The starting design was a 114-residue nanobody (VHH) that sat against the β-strands of a fimbrial biogenesis chaperone from Escherichia coli, touching it with all three CDRs. Every structure and binding outcome described here was computed, not measured.

Target sequence: MQLAIRSRIKFFFRPAHLKLTPNDAYLKVTWHQEEGRIKAVNPTPYYITYNKIAVDQNKHLTPVEHGGMIPPFSSTVFALKGRTAPASKVSWVIVNDYGGYQQGESVLE

Starting design: QVQLVESGGGLVQVGGSLRLSCVVSGSVDIMVLIGWYRQAPGKRREMVADINNDGTTDYAGSVKGRFTISRDNAKKTSYLQMNNVKPEDTGVYYCRLILTRSYWGQGTQVTVSS

Co-folded model of the target and the binder:
Amino acid sequence: MQLAIRSRIKFFFRPAHLKLTPNDAYLKVTWHQEEGRIKAVNPTPYYITYNKIAVDQNKHLTPVEHGGMIPPFSSTVFALKGRTAPASKVSWVIVNDYGGYQQGESVLE
Amino acid sequence: QVQLVESGGGLVQVGGSLRLSCVVSGSVDIMVLIGWYRQAPGKRREMVADINNDGTTDYAGSVKGRFTISRDNAKKTSYLQMNNVKPEDTGVYYCRLILTRSYWGQGTQVTVSS
Repeated sequence: MQLAIRSRIKFFFRPAHLKLTPNDAYLKVTWHQEEGRIKAVNPTPYYITYNKIAVDQNKHLTPVEHGGMIPPFSSTVFALKGRTAPASKVSWVIVNDYGGYQQGESVLE
Repeated sequence: QVQLVESGGGLVQVGGSLRLSCVVSGSVDIMVLIGWYRQAPGKRREMVADINNDGTTDYAGSVKGRFTISRDNAKKTSYLQMNNVKPEDTGVYYCRLILTRSYWGQGTQVTVSS
């Protein structure tokens, strides 16, 4: 029992920590508008997966073609489904580690 | 804490080449996204090129095929090789590092003369 508990505890507490998202990692992503696309920069050691992303102009949403993942310490380019004027906000839905969704918004630069 | 210092600007003849350098110092472990912007008088600052931590590059259409961005992670440095320069490449070139915020250098002047 002691050895089995230690083995399961070690396995359970030794996940690939680069796969875990802390409560605020997705808030540290910065977003940058370019013509026909947006660029997201992830300065954290965590993967961040988006179900939905859209440029938000006073509740008018222009979605990206495809959601996706931003690897740790990396950036991802998301193509927009249409042209937009310069905007100040991006709306998103992340996929958390439990398969649930969490929505939010960030400044678009 | 974080400082970006550009160098390599100056006068260059049309069709010539120039290499810009940006050295990052301070508390930076990983240059997540580093790149170059430029601003001509009376115009908005525009993206020229950037390079991701994984080495993936991105270029403005006006410089594609003429400019090459690179990075040296050990030296915390980004380079912009400017080849076949044109008069419209004249401007102040700024290094930008993006982490949890943007950090900007002071800029280096590039002047293309005929």

Residues are numbered sequentially along each chain, not by an antibody scheme. In CDR1, I30, V32 and L33 covered a patch formed by target K39, V41, F73 and S74. In CDR2, N52 hydrogen-bonded to target S74 and S75, and N53 to the backbone of target F73. Binder D50 formed a salt bridge with target K39, and binder D58 with target R37 and K39, though both aspartates also lay near the target's acidic E34. In CDR3, R96 paired with target E109, I98 rested on target H32 and V41, and T100 on target P43.

In trial 1, D54G was predicted to be beneficial for binding the target. This CDR2 position only grazed target S74, before and after, and binder N52 lost its packing against target S74 and S75. The contacts did not explain the gain, though the loop may have been better off without the aspartate's charge. The variant became the incumbent, the best design so far and the base for further replacements.

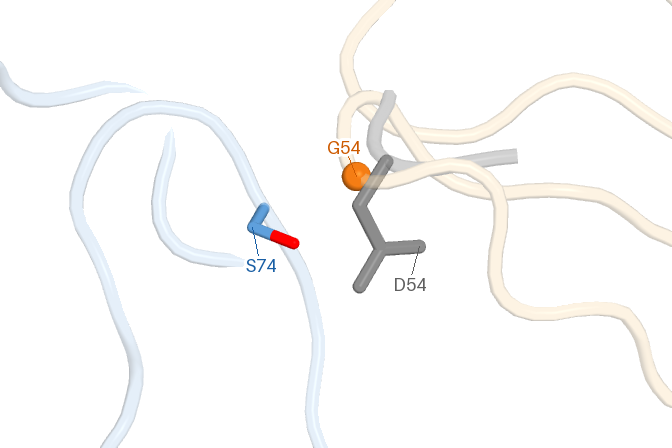
D54G beside target S74, with the old side chain in gray, the new one in orange and target residues in blue. The close-ups each come from a single predicted structure, whose polar contacts are dashed; the description keeps to bonds found in a majority of the models.

N53L+S102I, in trial 2, amounted to a downgrade in predicted binding. Leucine 53 lay against target F73 but could not make the asparagine's hydrogen bond to its backbone. In CDR3, isoleucine 102 settled on target H32, which the serine had only brushed, and binder R96 lost its salt bridge to target E109. The added nonpolar contact apparently did not pay for the lost polar bonds, and neither replacement was kept.

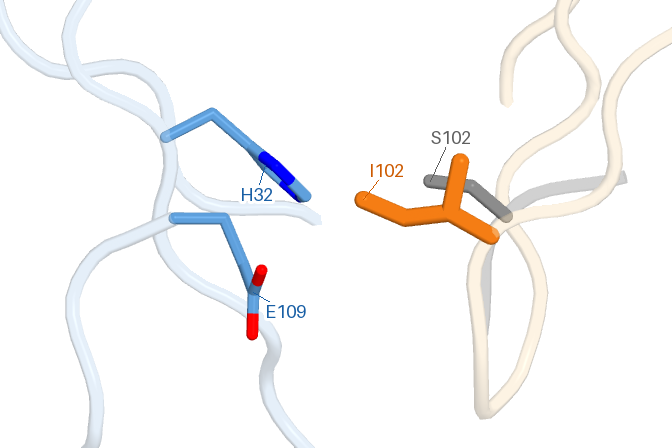
S102I with target H32 and E109.

The D58S+R101N variant of trial 3 was modelled as binding the target better. Serine 58 exchanged the aspartate's salt bridges for a hydrogen bond to target K39 and removed a negative charge from beside target E34. In CDR3, position 101 went from a faint touch on target T30 to no lasting contact. Binder L33 also eased off target K39, and binder T100 off target P43. Relief of charge repulsion was a plausible cause, but the replacements were not tested separately. Both entered the incumbent.

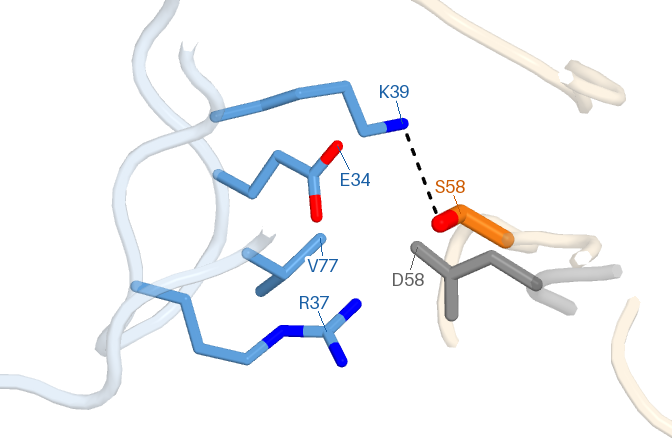
D58S with target E34, R37, K39 and V77.

By the predictions, V32I+R96N in trial 4 was a large loss for binding. The bigger isoleucine kept the valine's contacts with target F73 and S74 and also reached target V41 and P43. Asparagine 96, short and neutral, lost the arginine's salt bridge to target E109 and found no other partner. That loss probably outweighed the extra packing, and the incumbent stood.

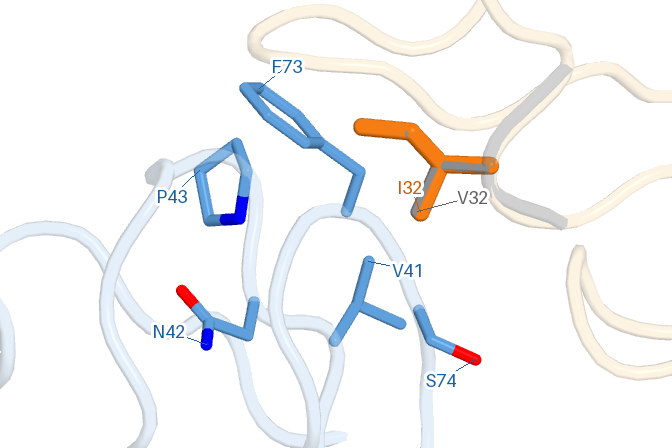
V32I with target V41, N42, P43, F73 and S74, the old binder laid onto the new pose.

Applied to the incumbent in trial 5, S58K was predicted to be highly detrimental to binding. The serine had hydrogen-bonded to target K39, whereas the lysine variant could not be placed reliably on the target. A long, positive side chain was probably repelled by target R37 and K39, despite the nearby target E34. Serine stayed.

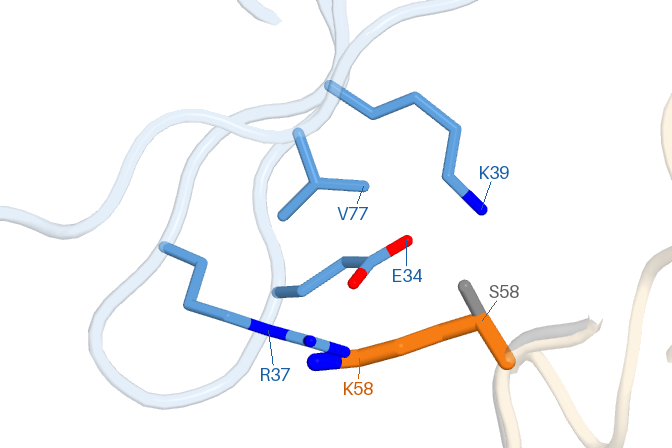
S58K laid onto the earlier design's pose, with target E34, R37, K39 and V77.

In trial 6, S58D+N101G came out as a computed downgrade to binding. Aspartate 58 recovered its salt bridges to target R37 and K39, along with its closeness to target E34, and the packing lost in trial 3 returned. Position 101 had no stable contact as either residue. Salt bridges here seemed not to be worth a neighbouring like charge, although the glycine could also have loosened CDR3. The pair was dropped.

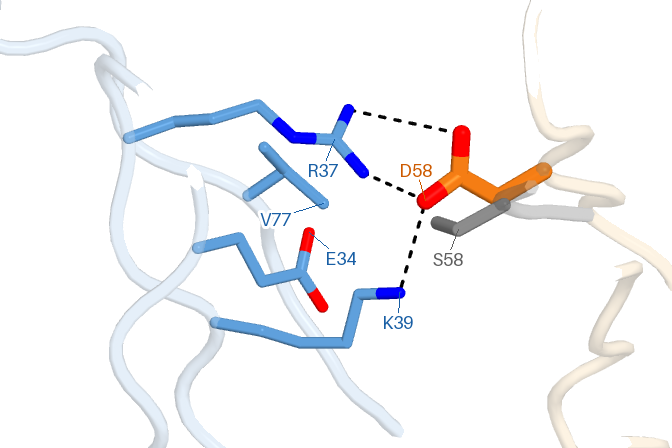
S58D with target E34, R37, K39 and V77.

The N53D+G54T variant of trial 7 was expected to bind the target worse. Aspartate 53 lost the hydrogen bond to the backbone of target F73, while threonine 54 only skimmed target S74, as glycine had. Aspartate resembles asparagine in shape but lacks its side-chain hydrogen-bond donor, which may have been the cost. The incumbent was unchanged.

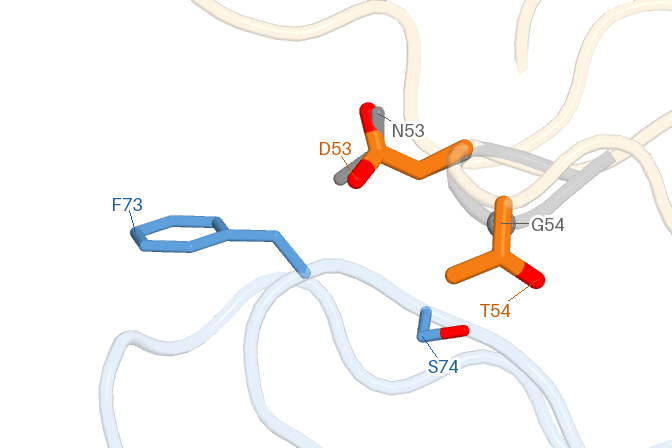
N53D+G54T with target F73 and S74.

As modelled, R96Q in trial 8 was a large loss for binding. Glutamine made no steady contact where the arginine had paired with target E109, and new packing of binder V32 on target P43 did not compensate. This single replacement isolated position 96 and suggested that a polar side chain was not enough there without the arginine's charge and reach. R96 was retained.

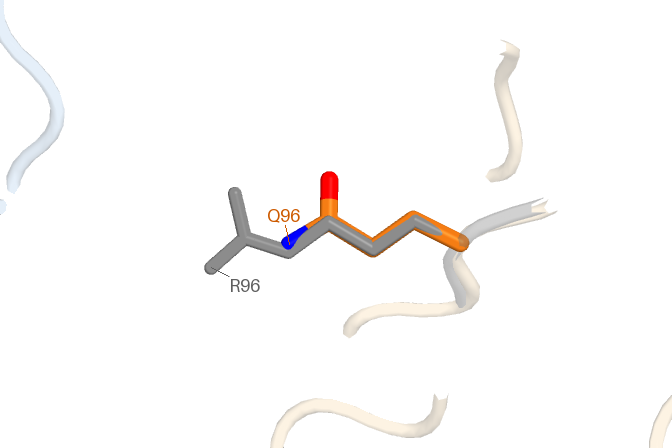
R96Q, with the old binder laid onto the new pose and no target residue close enough to be drawn.

In trial 9, L33M+D50Y was predicted to be severely detrimental to binding. In the incumbent, L33 rested on target V41 and D50 paired with target K39. The variant had no dependable pose, so its contacts could not be read. Trading a salt bridge for a bulky ring was a likely problem, but the methionine could not be cleared of blame. Neither was carried forward.

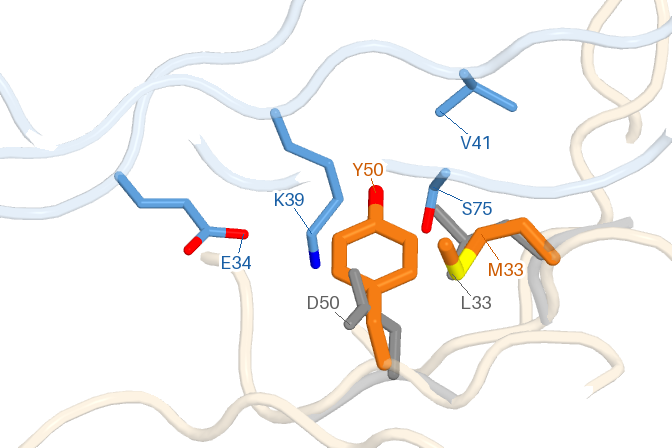
L33M+D50Y laid onto the earlier design's pose, with target E34, K39, V41 and S75.

D29N, in trial 10, counted as a neutral replacement for predicted binding. This CDR1 position made no sustained contact with the target as either aspartate or asparagine, which probably explained why removing its charge mattered little. The incumbent kept D29.

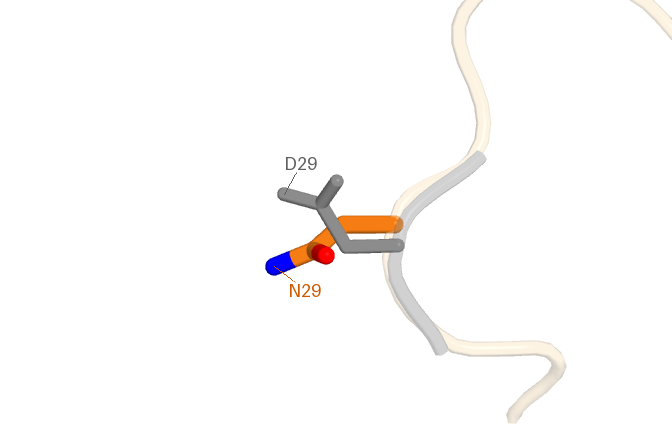
D29N, with no target residue close enough to be drawn.

The V32Y+L99W variant of trial 11 was computed to bind the target far worse. Binder V32 had fitted against target F73 and S74, and L99 in CDR3 had only glanced off target P43. With both aromatic rings present, no trustworthy binding arrangement emerged. Crowding at the already packed position 32 was a reasonable guess, though the tryptophan may have contributed. The variant was set aside.

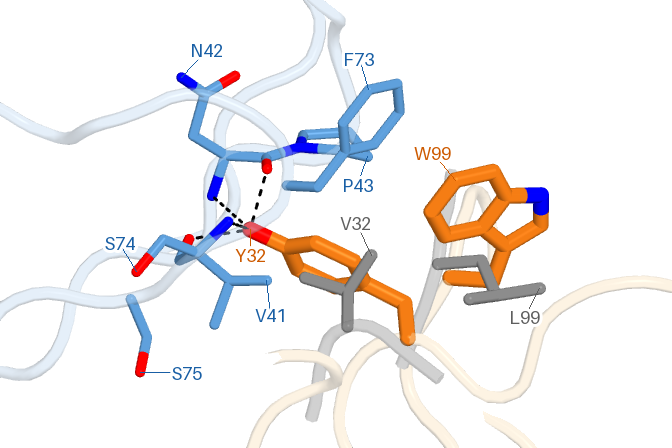
V32Y+L99W with target V41, N42, P43, F73, S74 and S75.

On the computed evidence, L33D+T100S in trial 12 was a heavy loss for binding. Aspartate 33 gave up the leucine's contact with target V41 for a salt bridge to target K39 and a hydrogen bond to target S75. Serine 100 only brushed target T30 and P43. Some new contacts appeared elsewhere, including a hydrogen bond from binder Y37 to target E34, but binder N52, S58 and R96 lost bonds to target S75, K39 and E109, respectively. The new carboxylate seemed to compete for its neighbours' partners while abandoning a hydrophobic contact. The incumbent stood.

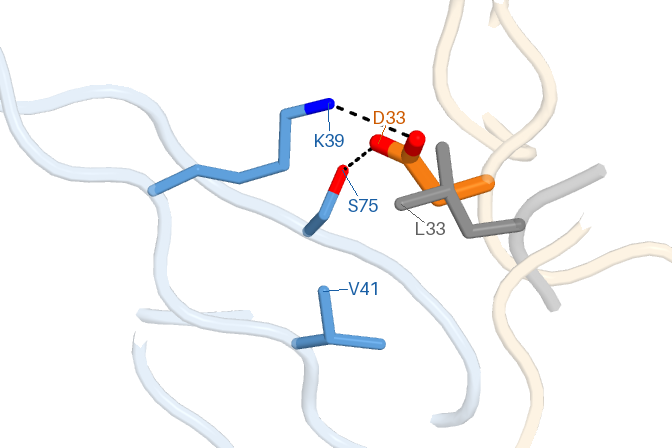
L33D with target K39, V41 and S75.

Applied in trial 13, L99N+T100W was predicted to be beneficial for binding. Both CDR3 positions had been only lightly in touch with target P43, and asparagine 99 remained so. Tryptophan 100, however, lay against target L20, K28 and P43 and added a backbone hydrogen bond to target K28. Its broad ring could cover nonpolar surface beyond a threonine's reach, making it the likelier source of the gain, although it was not tested alone. Both replacements joined the incumbent.

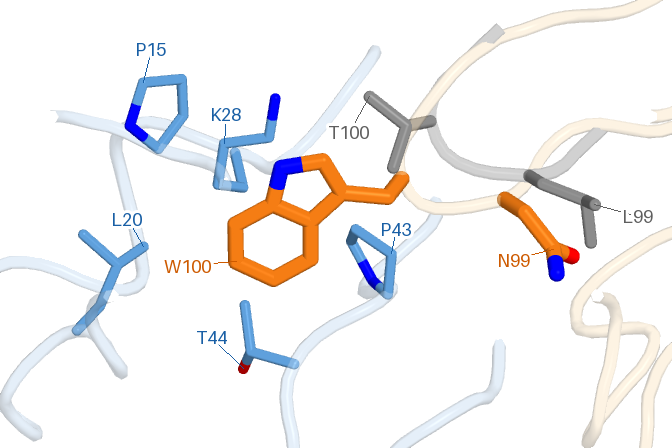
L99N+T100W with target P15, L20, K28, P43 and T44.

N99S, in trial 14, came out as neutral for modelled binding. Serine, like asparagine, scarcely met target P43. Binder N52 lost its hydrogen bonds to target S74 and the backbone of target S75 without an evident penalty, a reminder that not every modelled bond is decisive. The incumbent kept N99.

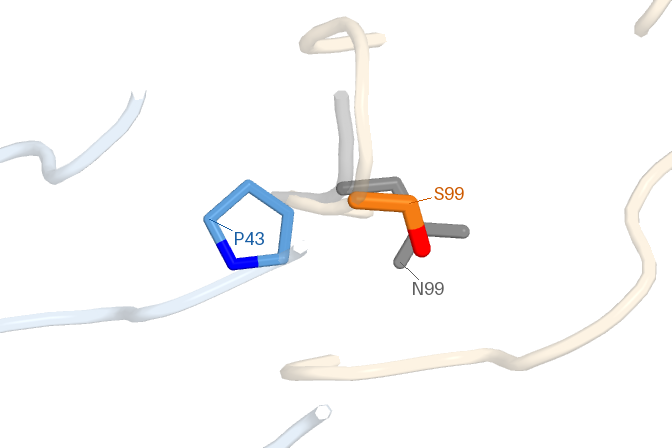
N99S beside target P43.

The S58D+N99G variant of trial 15 was predicted to bind the target worse. Aspartate 58 again bridged to target R37 and K39 while sitting near target E34, and glycine 99 stayed at the fringe of target P43. Binder V32 gained contact with target V41, but binder N52 and N53 lost hydrogen bonds along target F73 to S75. The result agreed with trials 3 and 6 in pointing to serine over aspartate at 58, though each comparison included a second replacement. The pair was not kept.

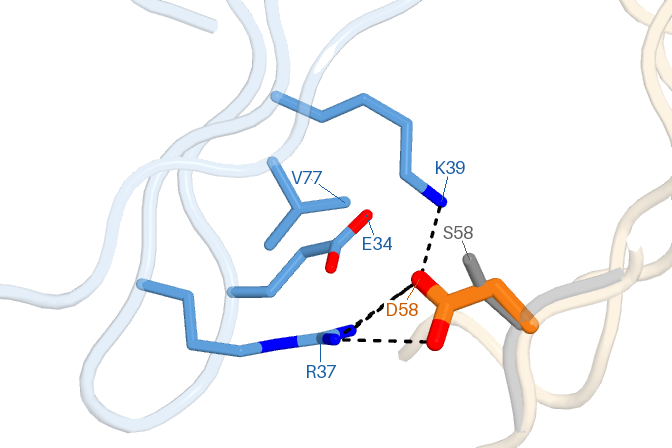
S58D with target E34, R37, K39 and V77, the old binder laid onto the new pose.

Going by the predictions, D50L+N53S in trial 16 was a major loss for binding. It removed both the carboxylate that paired with target K39 and the amide that bonded to the backbone of target F73, and the variant found no convincing position on the target. As in trial 9, losing D50 was a suspect, which would mean that its salt bridge was worth the proximity to target E34. The incumbent remained.

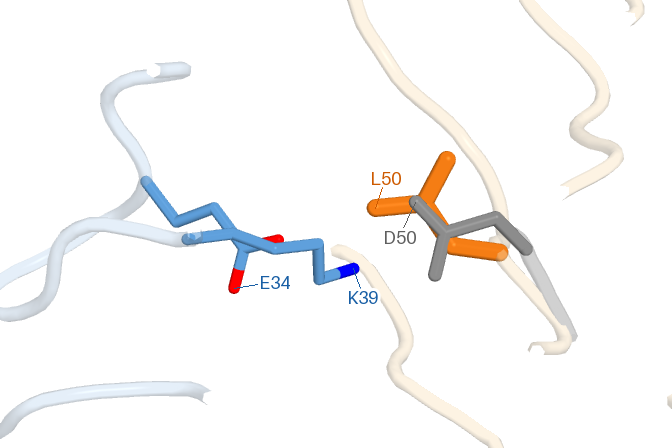
D50L laid onto the earlier design's pose, with target E34 and K39.

In trial 17, G54V+Y59D was predicted to be neutral for binding. Before and after, these CDR2 positions only grazed the target, 54 at S74 and 59 at R37, and the new aspartate formed no salt bridge. Unless opposing effects cancelled, position 54 did not strictly need glycine, so the gain in trial 1 may have come from removing aspartate. Neither replacement was adopted.

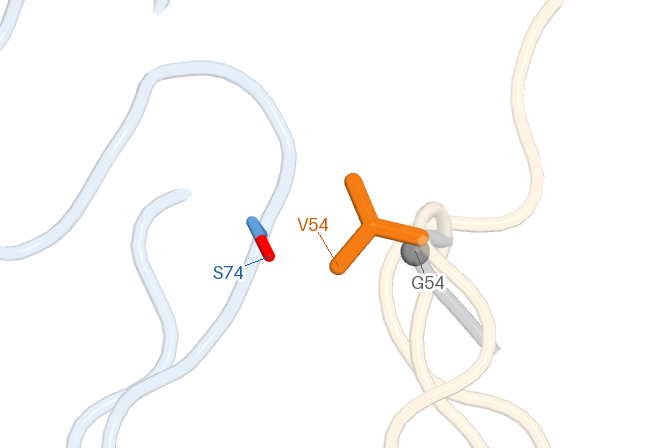
G54V beside target S74.

The best design overall was the incumbent from trial 13, carrying D54G+D58S+L99N+T100W+R101N. It was predicted to bind far better than the starting design, and its interface was modelled with confidence.

Final design: QVQLVESGGGLVQVGGSLRLSCVVSGSVDIMVLIGWYRQAPGKRREMVADINNGGTTSYAGSVKGRFTISRDNAKKTSYLQMNNVKPEDTGVYYCRLINWNSYWGQGTQVTVSS

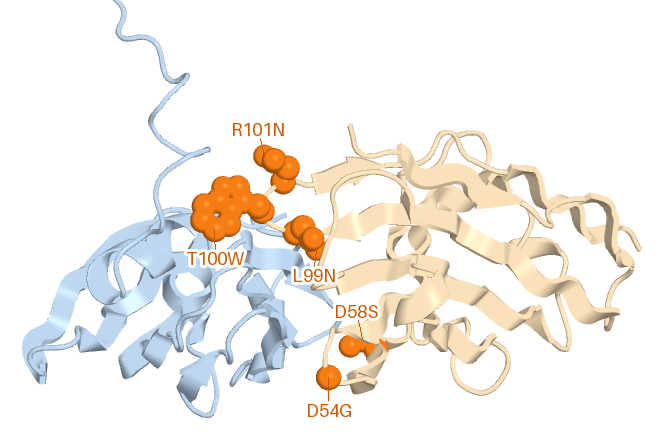
The whole final complex, with the target in pale blue, the binder in pale orange and the side chains that differ from the start as orange spheres.

For this target, the predictions favored a hydrophobic contact surface held by a few well-placed polar groups. In the final design, the aliphatic binder residues I30, V32, L33 and I98 covered target F73, V41, P43 and H32, and framework M47 leaned on target E34. A large aromatic at binder position 100 extended that surface to target L20 and K28. The clearest polar requirement was arginine at 96, facing target E109. The favored designs also held target K39 with an aspartate at 50 and a small, neutral serine at 58, and used asparagines at 52 and 53 to hydrogen-bond along target F73 to S75. Binder positions 29, 54, 59, 99 and 101 were peripheral, although glycine did better than aspartate at 54.

The predictions argued against neutralizing binder position 96 and against placing a charge at 58, lysine above all. With less certainty, because the replacements came in pairs, they also disfavored replacing D50 or N53, enlarging V32 and putting an acid at 33. New contacts were generally a poor trade when they came at the expense of the salt bridge to target E109 or the hydrogen bond to the backbone of target F73.